Biochemist: The target is an elongation factor Tu-type domain-containing protein from Candidatus Poseidoniales: MNQIILGFSVEPNSEVKESLNQGDDSVTWIGGDIIYHIIDQFEEWKEKTKEDMDAAARENLVYPGKLLYLENHTFRNKGPAIVGMRVLGGRVHLGQRLMKLDGTPVGQVKSLRSRASEDLKEAKQGEEIAVAVMGPTVGRHIEELDEFYVDIPESHVPRLAKVELTELEKEILEDIVRLHRKDDHFWGRRHVG

The starting nanobody is: EVQLVESGGGLVQPGGSLRLSCTTSTSISSFDAVGWYRQAPGKQRELVASIFNTGYLNYADSMKGRFTISRDNARNTVFLEMNNLTTEDTAVYYCNALLFEWDATTIDYWGQGTQVTVSS

Predicted structure:
């Protein structure tokens, strides 16, 4: 949940400054000497925060996720590969792309199915699902006990900083960003326009 | 019994187009995926395109931009529009339907195939 700190005719203390300097985007400071300006800034912050959350929902923002390919859960080797996975953290949604922990692309999720054989649009931490993925072949490209990230489009990374993520989702996002930055130091930081 | 019947194959000149149809004896929405494979002489059967019950599509890389898969659920029919055909597209084209359950191996149903020949 986003937090805001309002300061009238004061400076942020050392704890607030440290949080802001460390790039904790969940904390916003608004301060000033004229109370109506603080009120206006707070109302603008509320409006913009709501707009950002609405935009994320409309854009089908890709959230971080980490999955484990379960032992003895290979239902089809290819065309598509259909395997059982557990969501270790975050979430996975239909149509998202998976990659290995080393960043190797795996393929797009074409179907998610619960243990009760119900079609799902999304699975969250702790859930076990059958995942249909086009592209990989079991035993060649993926193997039991492999772990995967949900591959996040670069343009979504700045927008994820503006939505509420759990601590585990933040950790997974940081891992994904770090992985991509091995090859592109500015991945996820680029200013557009 | 599940039956898949292909039609629309034939002889076409290079650069030409064909539309293949596959009609299923049961509702196509009851399958997890329906699609097209092809097998050229002396080669292994390969995926051309699939449409999943989730609405997501898949195309083999070599077919992207030239082939379009679509479905008409009311008529239990899946189509493959093939454009800008070359002699390398000459093959028998098979309709396939995929069905799976959690904790079970998948079941593939196959049609008898329809011949597509691209020749001057």
């Amino acid at each position: 949940m986003n937090q805001i700190i309002l300061g009238f005719s004061v400076e942020p203390n050392s704890e607030v400054k440290e949080s802001l300097n460390q790039g904790d985007d969940s904390v916003t400071w608004i301060g000033g000497d004229i109370i109506y300006h603080i009120i206006d800034q707070f109302e603008e912050w509320k409006e913009k925060t709501k707009e950002d959350m609405d935009a994320a929902a409309r854009e089908n923002l890709v959230y971080p996720g980490k999955l484990l390919y379960l032992e003895n859960h290979t239902f089809r080797n290819k065309g598509p590969a259909i395997v059982g996975m557990r969501v270790l953290g975050g979430r996975v949604h239909l149509g998202q792309r998976l990659m290995k922990l080393d960043g190797t692309p795996v393929g797009q999720v074409k179907s998610l199915r619960s243990r009760a054989s119900e079609d799902l649009k999304e699975a969250k931490q702790g859930e076990e699902i059958a995942v249909a993925v086009m592209g990989p072949t079991v035993g060649r490209h993926i193997e039991e006990l492999d772990e995967f990230y949900v591959d996040i489009p670069e343009s979504h990374v700045p927008r994820l900083a503006k939505v509420e993520l759990t601590e585990l989702e933040k950790e997974i996002l940081e891992d994904i960003v770090r992985l991509h930055r091995k090859d592109d130091h500015f991945w996820g930081r680029r200013h557009v326009g | 019994e599940v039956q898949l019947v292909e039609s629309g194959g034939g002889l076409v000149q290079p650069g030409g187009s064909l539309r293949l149809s596959c009609t299923t004896s049961t509702s196509i929405s009851s399958f997890d995926a329906v699609g097209w494979y092809r097998q050229a002489p002396g080669k292994q059967r390969e995926l051309v395109a699939s449409i999943f019950n989730t609405g997501y599509l898949n195309y083999a890389d070599s077919m992207k931009g030239r082939f379009t898969i679509s479905r008409d659920n009311a008529r239990n029919t899946v189509f493959l529009e093939m454009n800008n055909l070359t002699t390398e597209d000459t093959a028998v084209y098979y309709c396939n339907a995929l069905l799976f359950e959690w904790d079970a191996t998948t079941i593939d149903y196959w049609g008898q195939g329809t011949q597509v020949t691209v020749s001057s």

Structural biologist: All structures and binding outcomes here are computational predictions, not measurements.

Biochemist: Numbering each chain sequentially, what does binder Asn53 to Pro do in CDR2?

Structural biologist: It is expected to reduce affinity sharply. Asn53 hydrogen-bonds to target Asp119, which proline cannot do. That loss may contribute, but the variant has no reliable docking position to inspect.

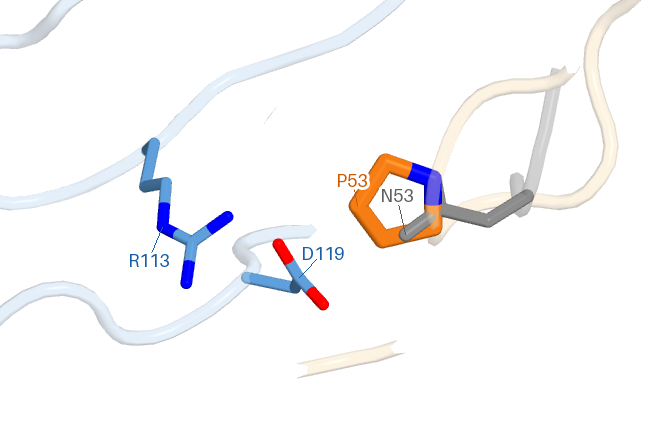
Asn53 to Pro near target Arg113 and Asp119, with the old side chain gray, the new one orange and target residues blue. Throughout, dashed lines are the polar contacts of just the one model drawn; the text goes by what most predictions agree on, which may be fewer bonds.

Biochemist: What about Phe100 to Ile with Trp102 to Gly, in CDR3?

Structural biologist: A large drop in affinity is expected. Phe100 rests against target Ile82, Arg113 and Ala130, while Trp102 covers a patch including His73, Phe75 and Arg115. Removing both aromatics probably strips away that packing, though the variant's placement is uncertain and neither swap is isolated.

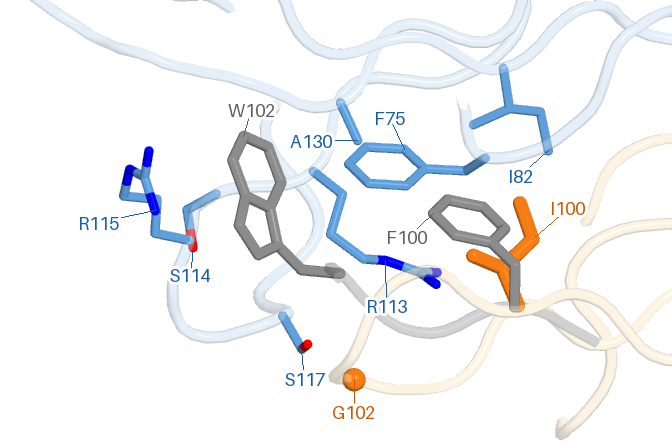
Trp102 to Gly and Phe100 to Ile, overlaid on the parent's pose near target Phe75, Ile82, Arg113 and Arg115.

Biochemist: And Asn53 to Gly and Tyr56 to Lys in CDR2, plus Leu98 to Phe in CDR3?

Structural biologist: Together they are expected to reduce affinity greatly. In the parent, Asn53 bonds to target Asp119, Tyr56 lies against Leu94 and Gly95, and Leu98 against Arg76 and Pro80. No dependable complex emerges, so I can't apportion the damage.

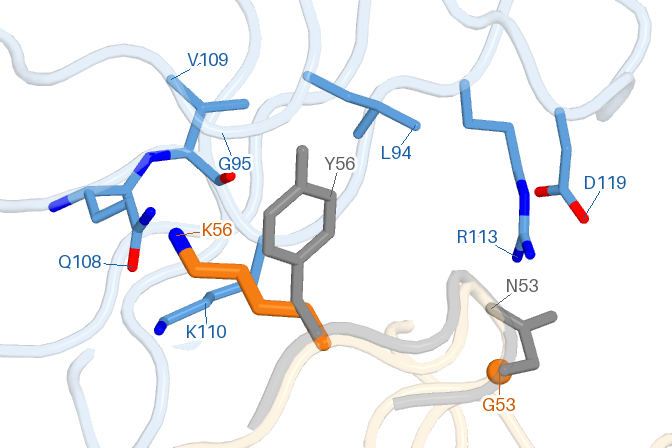
Tyr56 to Lys and Asn53 to Gly, overlaid on the parent's pose near target Leu94, Gly95 and Asp119.

Biochemist: How does binder Tyr56 to Trp fare alone?

Structural biologist: Predicted affinity falls steeply. Besides packing, Tyr56 hydrogen-bonds to the backbone of target Leu94. The bulkier indole may not fit there, although the variant cannot be placed with confidence.

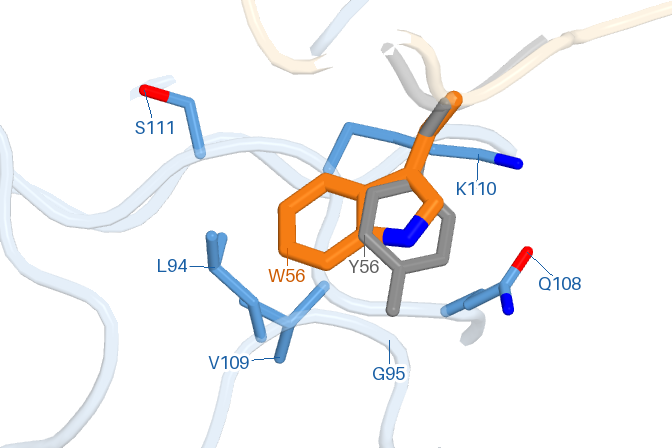
Tyr56 to Trp, overlaid on the parent's pose near target Leu94, Gly95 and Lys110.

Biochemist: Take Asp32 to Tyr in CDR1, with Leu98 to Glu and Phe100 to Met in CDR3.

Structural biologist: That is expected to reduce affinity severely. Tyrosine cannot keep Asp32's salt bridge to target Arg113, glutamate puts a charge where leucine packed, and methionine lacks Phe100's ring. Any of these could matter, and the new contacts remain unclear.

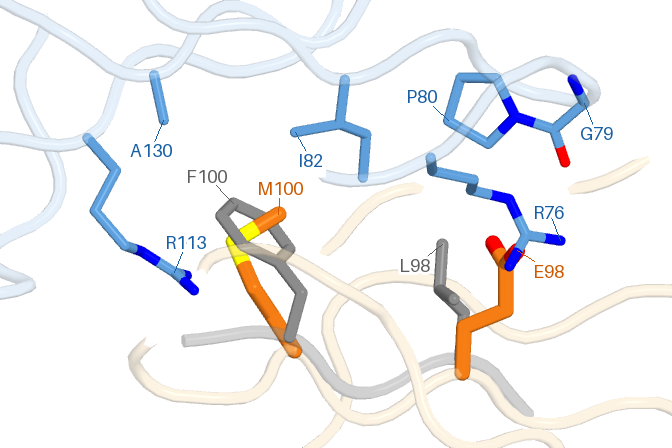
Phe100 to Met and Leu98 to Glu, overlaid on the parent's pose near target Arg76, Pro80, Ile82 and Arg113.

Biochemist: What happens with Asn58 to Ser in CDR2?

Structural biologist: It is expected to enhance affinity, and this variant becomes the parent sequence. Both side chains touch target Met134, but the binder shifts and its Phe100 leaves target Ala130. Perhaps the smaller serine allows better seating; the contacts show no obvious gain.

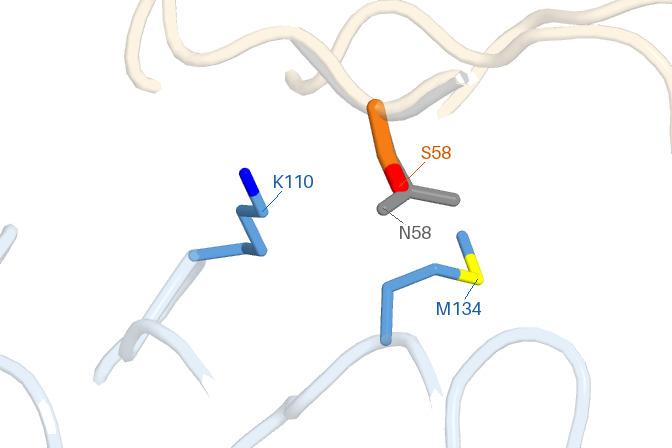
Asn58 to Ser near target Lys110 and Met134, with the old binder overlaid on the new pose.

Biochemist: And Thr54 to Asn in the same loop?

Structural biologist: Expected affinity declines, so threonine stays. Asparagine keeps the hydrogen bond to target Lys110's backbone but loses the packing against Leu94 and Ser111 as the binder moves. Threonine's branched shape may suit this version of the loop.

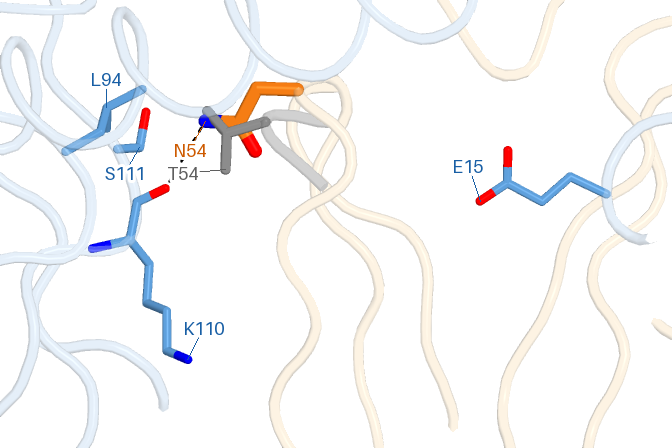
Thr54 to Asn near target Leu94, Lys110 and Ser111.

Biochemist: What does binder Ser58 to Asp give?

Structural biologist: It is expected to reduce affinity. Aspartate still touches target Met134, but the pose shifts and framework Leu47 loses its contact with that methionine. A charge beside a nonpolar side chain may be unwelcome.

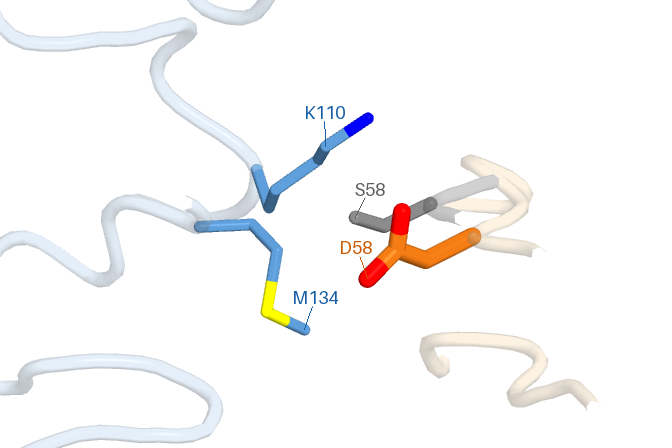
Ser58 to Asp near target Lys110 and Met134.

Biochemist: How about Gly55 to Pro and Tyr59 to Ser in CDR2, with Phe100 to Tyr in CDR3?

Structural biologist: The combination is expected to enhance affinity, and all three enter the parent sequence. Positions 55 and 59 had no lasting contacts; now Pro55 rests on target Asp119 and Ser59 hydrogen-bonds to Lys110. Tyr100 retains the packing on target Ile82 and Arg113 and the backbone bond to Arg113, and adds a hydrogen bond to Ser111, presumably through its hydroxyl. The binder also shifts, so this variant alone can't assign credit.

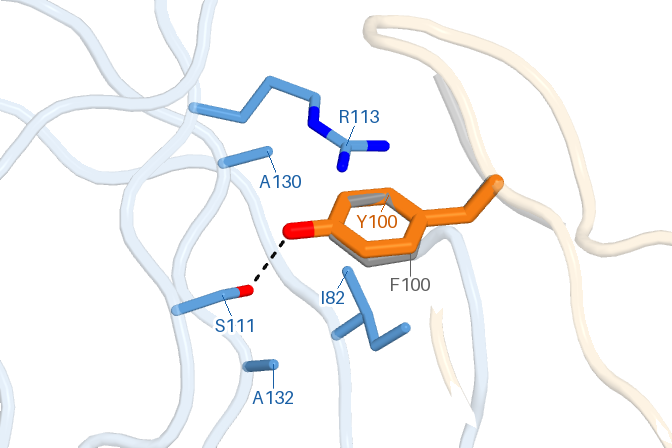
Phe100 to Tyr near target Ile82, Ser111 and Arg113.

Biochemist: Within CDR3, what about Leu98 to Ala, Leu99 to Arg and Glu101 to Leu?

Structural biologist: They are expected to reduce affinity heavily. Leu98 leans on target Arg76, whereas Leu99 has no stable partner and Glu101 only grazes target Arg113 and Ser117. Lost packing or a more positive loop near target arginines could be responsible, but there is no trustworthy pose to check.

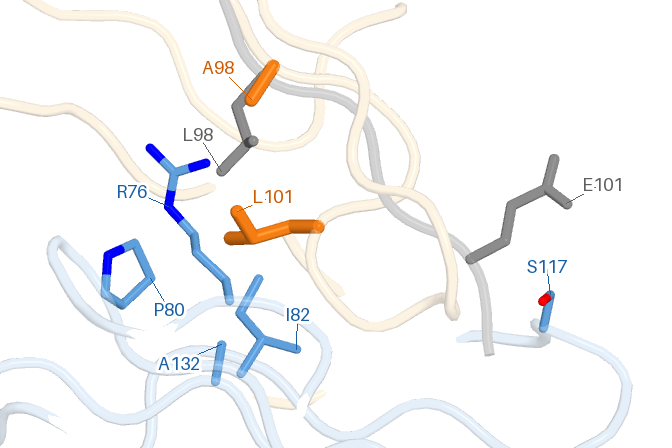
Glu101 to Leu and Leu98 to Ala, overlaid on the parent's pose near target Arg76, Pro80 and Ser117.

Biochemist: And changing binder Ser59 back to Tyr?

Structural biologist: Lower affinity is expected. Tyrosine packs against target Gly95 and Lys110 and bonds to Gly95's backbone, but gives up serine's hydrogen bond to Lys110. This isolates Ser59 as helpful here, and suggests that the polar contact outweighs the extra packing.

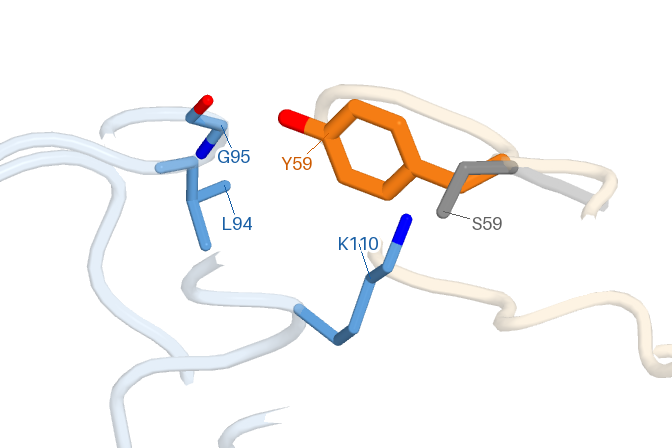
Ser59 to Tyr near target Leu94, Gly95 and Lys110.

Biochemist: What does Asn53 to Pro do in the present parent sequence?

Structural biologist: Again, it is expected to reduce affinity sharply. Neither residue holds a target contact now, so a lost bond to Asp119 cannot explain it. Over in CDR3, Thr106 lets go of target Arg76 and meets Phe75, suggesting an indirect effect.

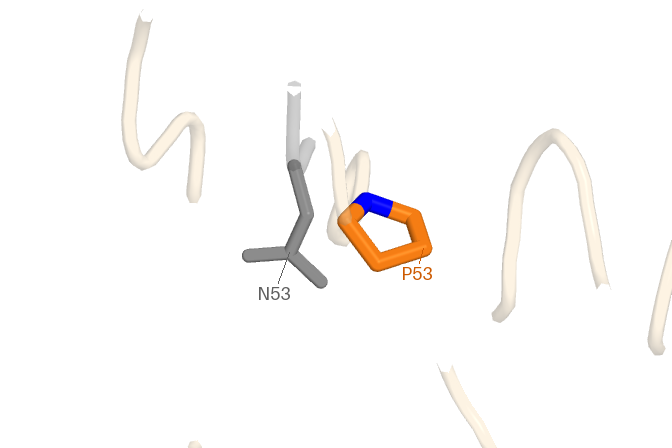
Asn53 to Pro, with no target residue close enough to draw.

Biochemist: And binder Tyr56 to Phe?

Structural biologist: Predicted affinity is essentially unchanged, and tyrosine stays. Either ring sits against target Leu94, Asp119, Leu120 and Lys121, so the hydroxyl seems dispensable in this pose.

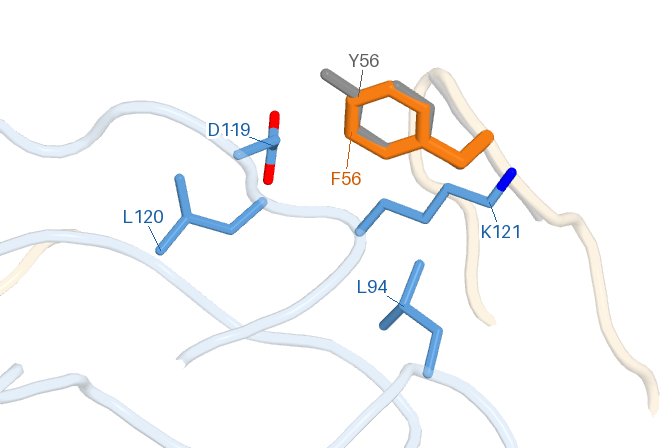
Tyr56 to Phe near target Leu94, Asp119, Leu120 and Lys121.

Biochemist: What about Asn53 to Pro together with Thr54 to Asn in CDR2?

Structural biologist: The pair is expected to enhance affinity and joins the parent sequence, although each swap was unfavorable alone, Asn54 in an earlier parent. Position 53 still has no steady partner, and Asn54 trades threonine's packing on target Ser111 for glancing contacts. Binder Phe52 moves from target Ser111 and Ala132 to Met134. The neighbors may accommodate each other in the loop, but the contacts don't explain the gain.

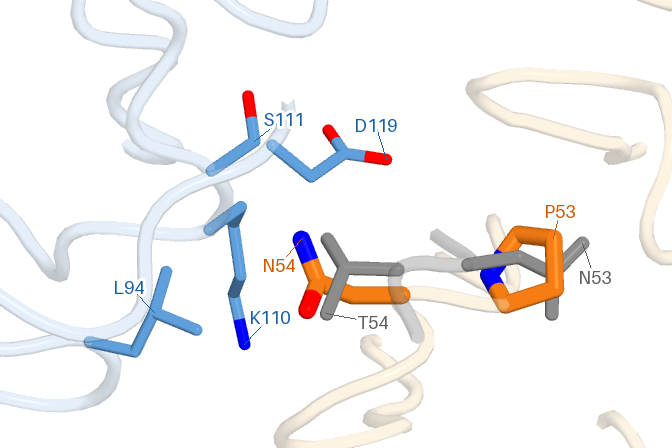
Thr54 to Asn and Asn53 to Pro near target Leu94, Lys110, Ser111 and Asp119.

Biochemist: How does Tyr56 to Phe in CDR2 fare with Glu101 to Leu in CDR3?

Structural biologist: A large loss of affinity is expected. The binder docks differently: Phe56 leaves the patch around target Leu94, and position 101, formerly brushing target Ser117, bonds through its backbone to Arg181. Phe56's earlier neutrality casts suspicion on Leu101, but the parent has since changed.

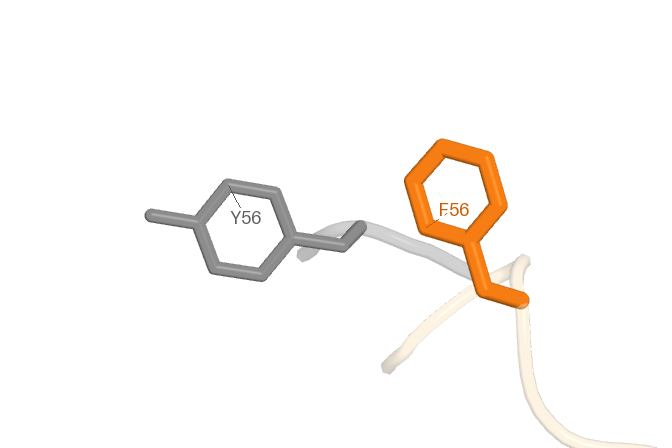
Tyr56 to Phe, with the old binder overlaid on the new pose and no target residue close enough to draw.

Biochemist: And Thr105 to Gly in CDR3?

Structural biologist: That is expected to reduce affinity. Thr105 makes no persistent contact and glycine only skims target Phe75, but binder Trp102 loses its backbone hydrogen bond to target Ser117. Glycine may loosen the loop.

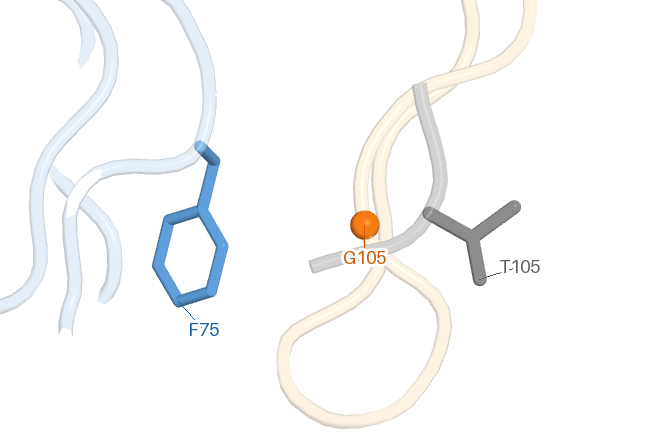
Thr105 to Gly near target Phe75.

Biochemist: Which design comes out best overall?

Structural biologist: The one carrying Pro53, Asn54, Pro55, Ser58, Ser59 and Tyr100, with a confidently modelled interface and much higher predicted affinity than the start: EVQLVESGGGLVQPGGSLRLSCTTSTSISSFDAVGWYRQAPGKQRELVASIFPNPYLSSADSMKGRFTISRDNARNTVFLEMNNLTTEDTAVYYCNALLYEWDATTIDYWGQGTQVTVSS

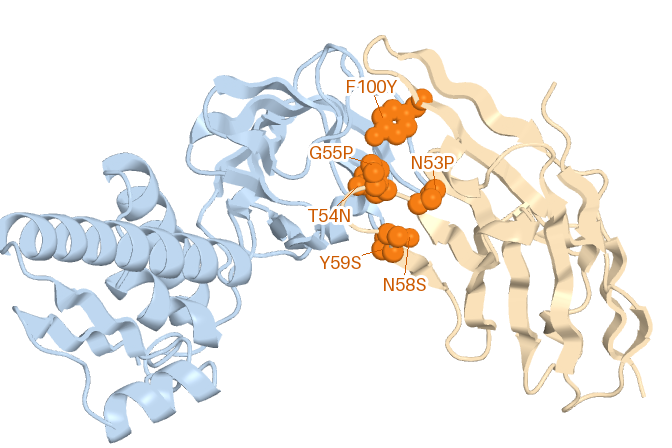
The whole final complex, with the target pale blue, the binder pale orange and side chains that differ from the start as orange spheres.

Biochemist: So what does this target want from a binder?

Structural biologist: The predictions favor aromatics in CDR3: Tyr100 against target Ile82, Ser111 and Arg113, and Trp102 across the patch including His73, Arg115 and Ile129. Nearby, binder Leu98 packs against target Arg76. Acidic side chains meet the target's positive charges, with binder Asp32, Asp61 and Asp108 pairing with Arg113, Lys110 and Arg76 respectively, though no variant isolates those bridges.

In CDR2, they favor a tyrosine-sized ring at 56 against target Leu94, a small neutral residue at 58, and serine at 59 for target Lys110. Nonpolar binder Leu47, Phe52 and Met63 surround target Met134.

They disfavor stripping the CDR3 aromatics and, in the parents tried, Trp56, Asp58, Tyr59 and Gly105. Changes at binder 98 and 101 fare badly too, though always alongside others. Pro53 and Asn54 are favored only together, so judge a loop swap with its neighbors.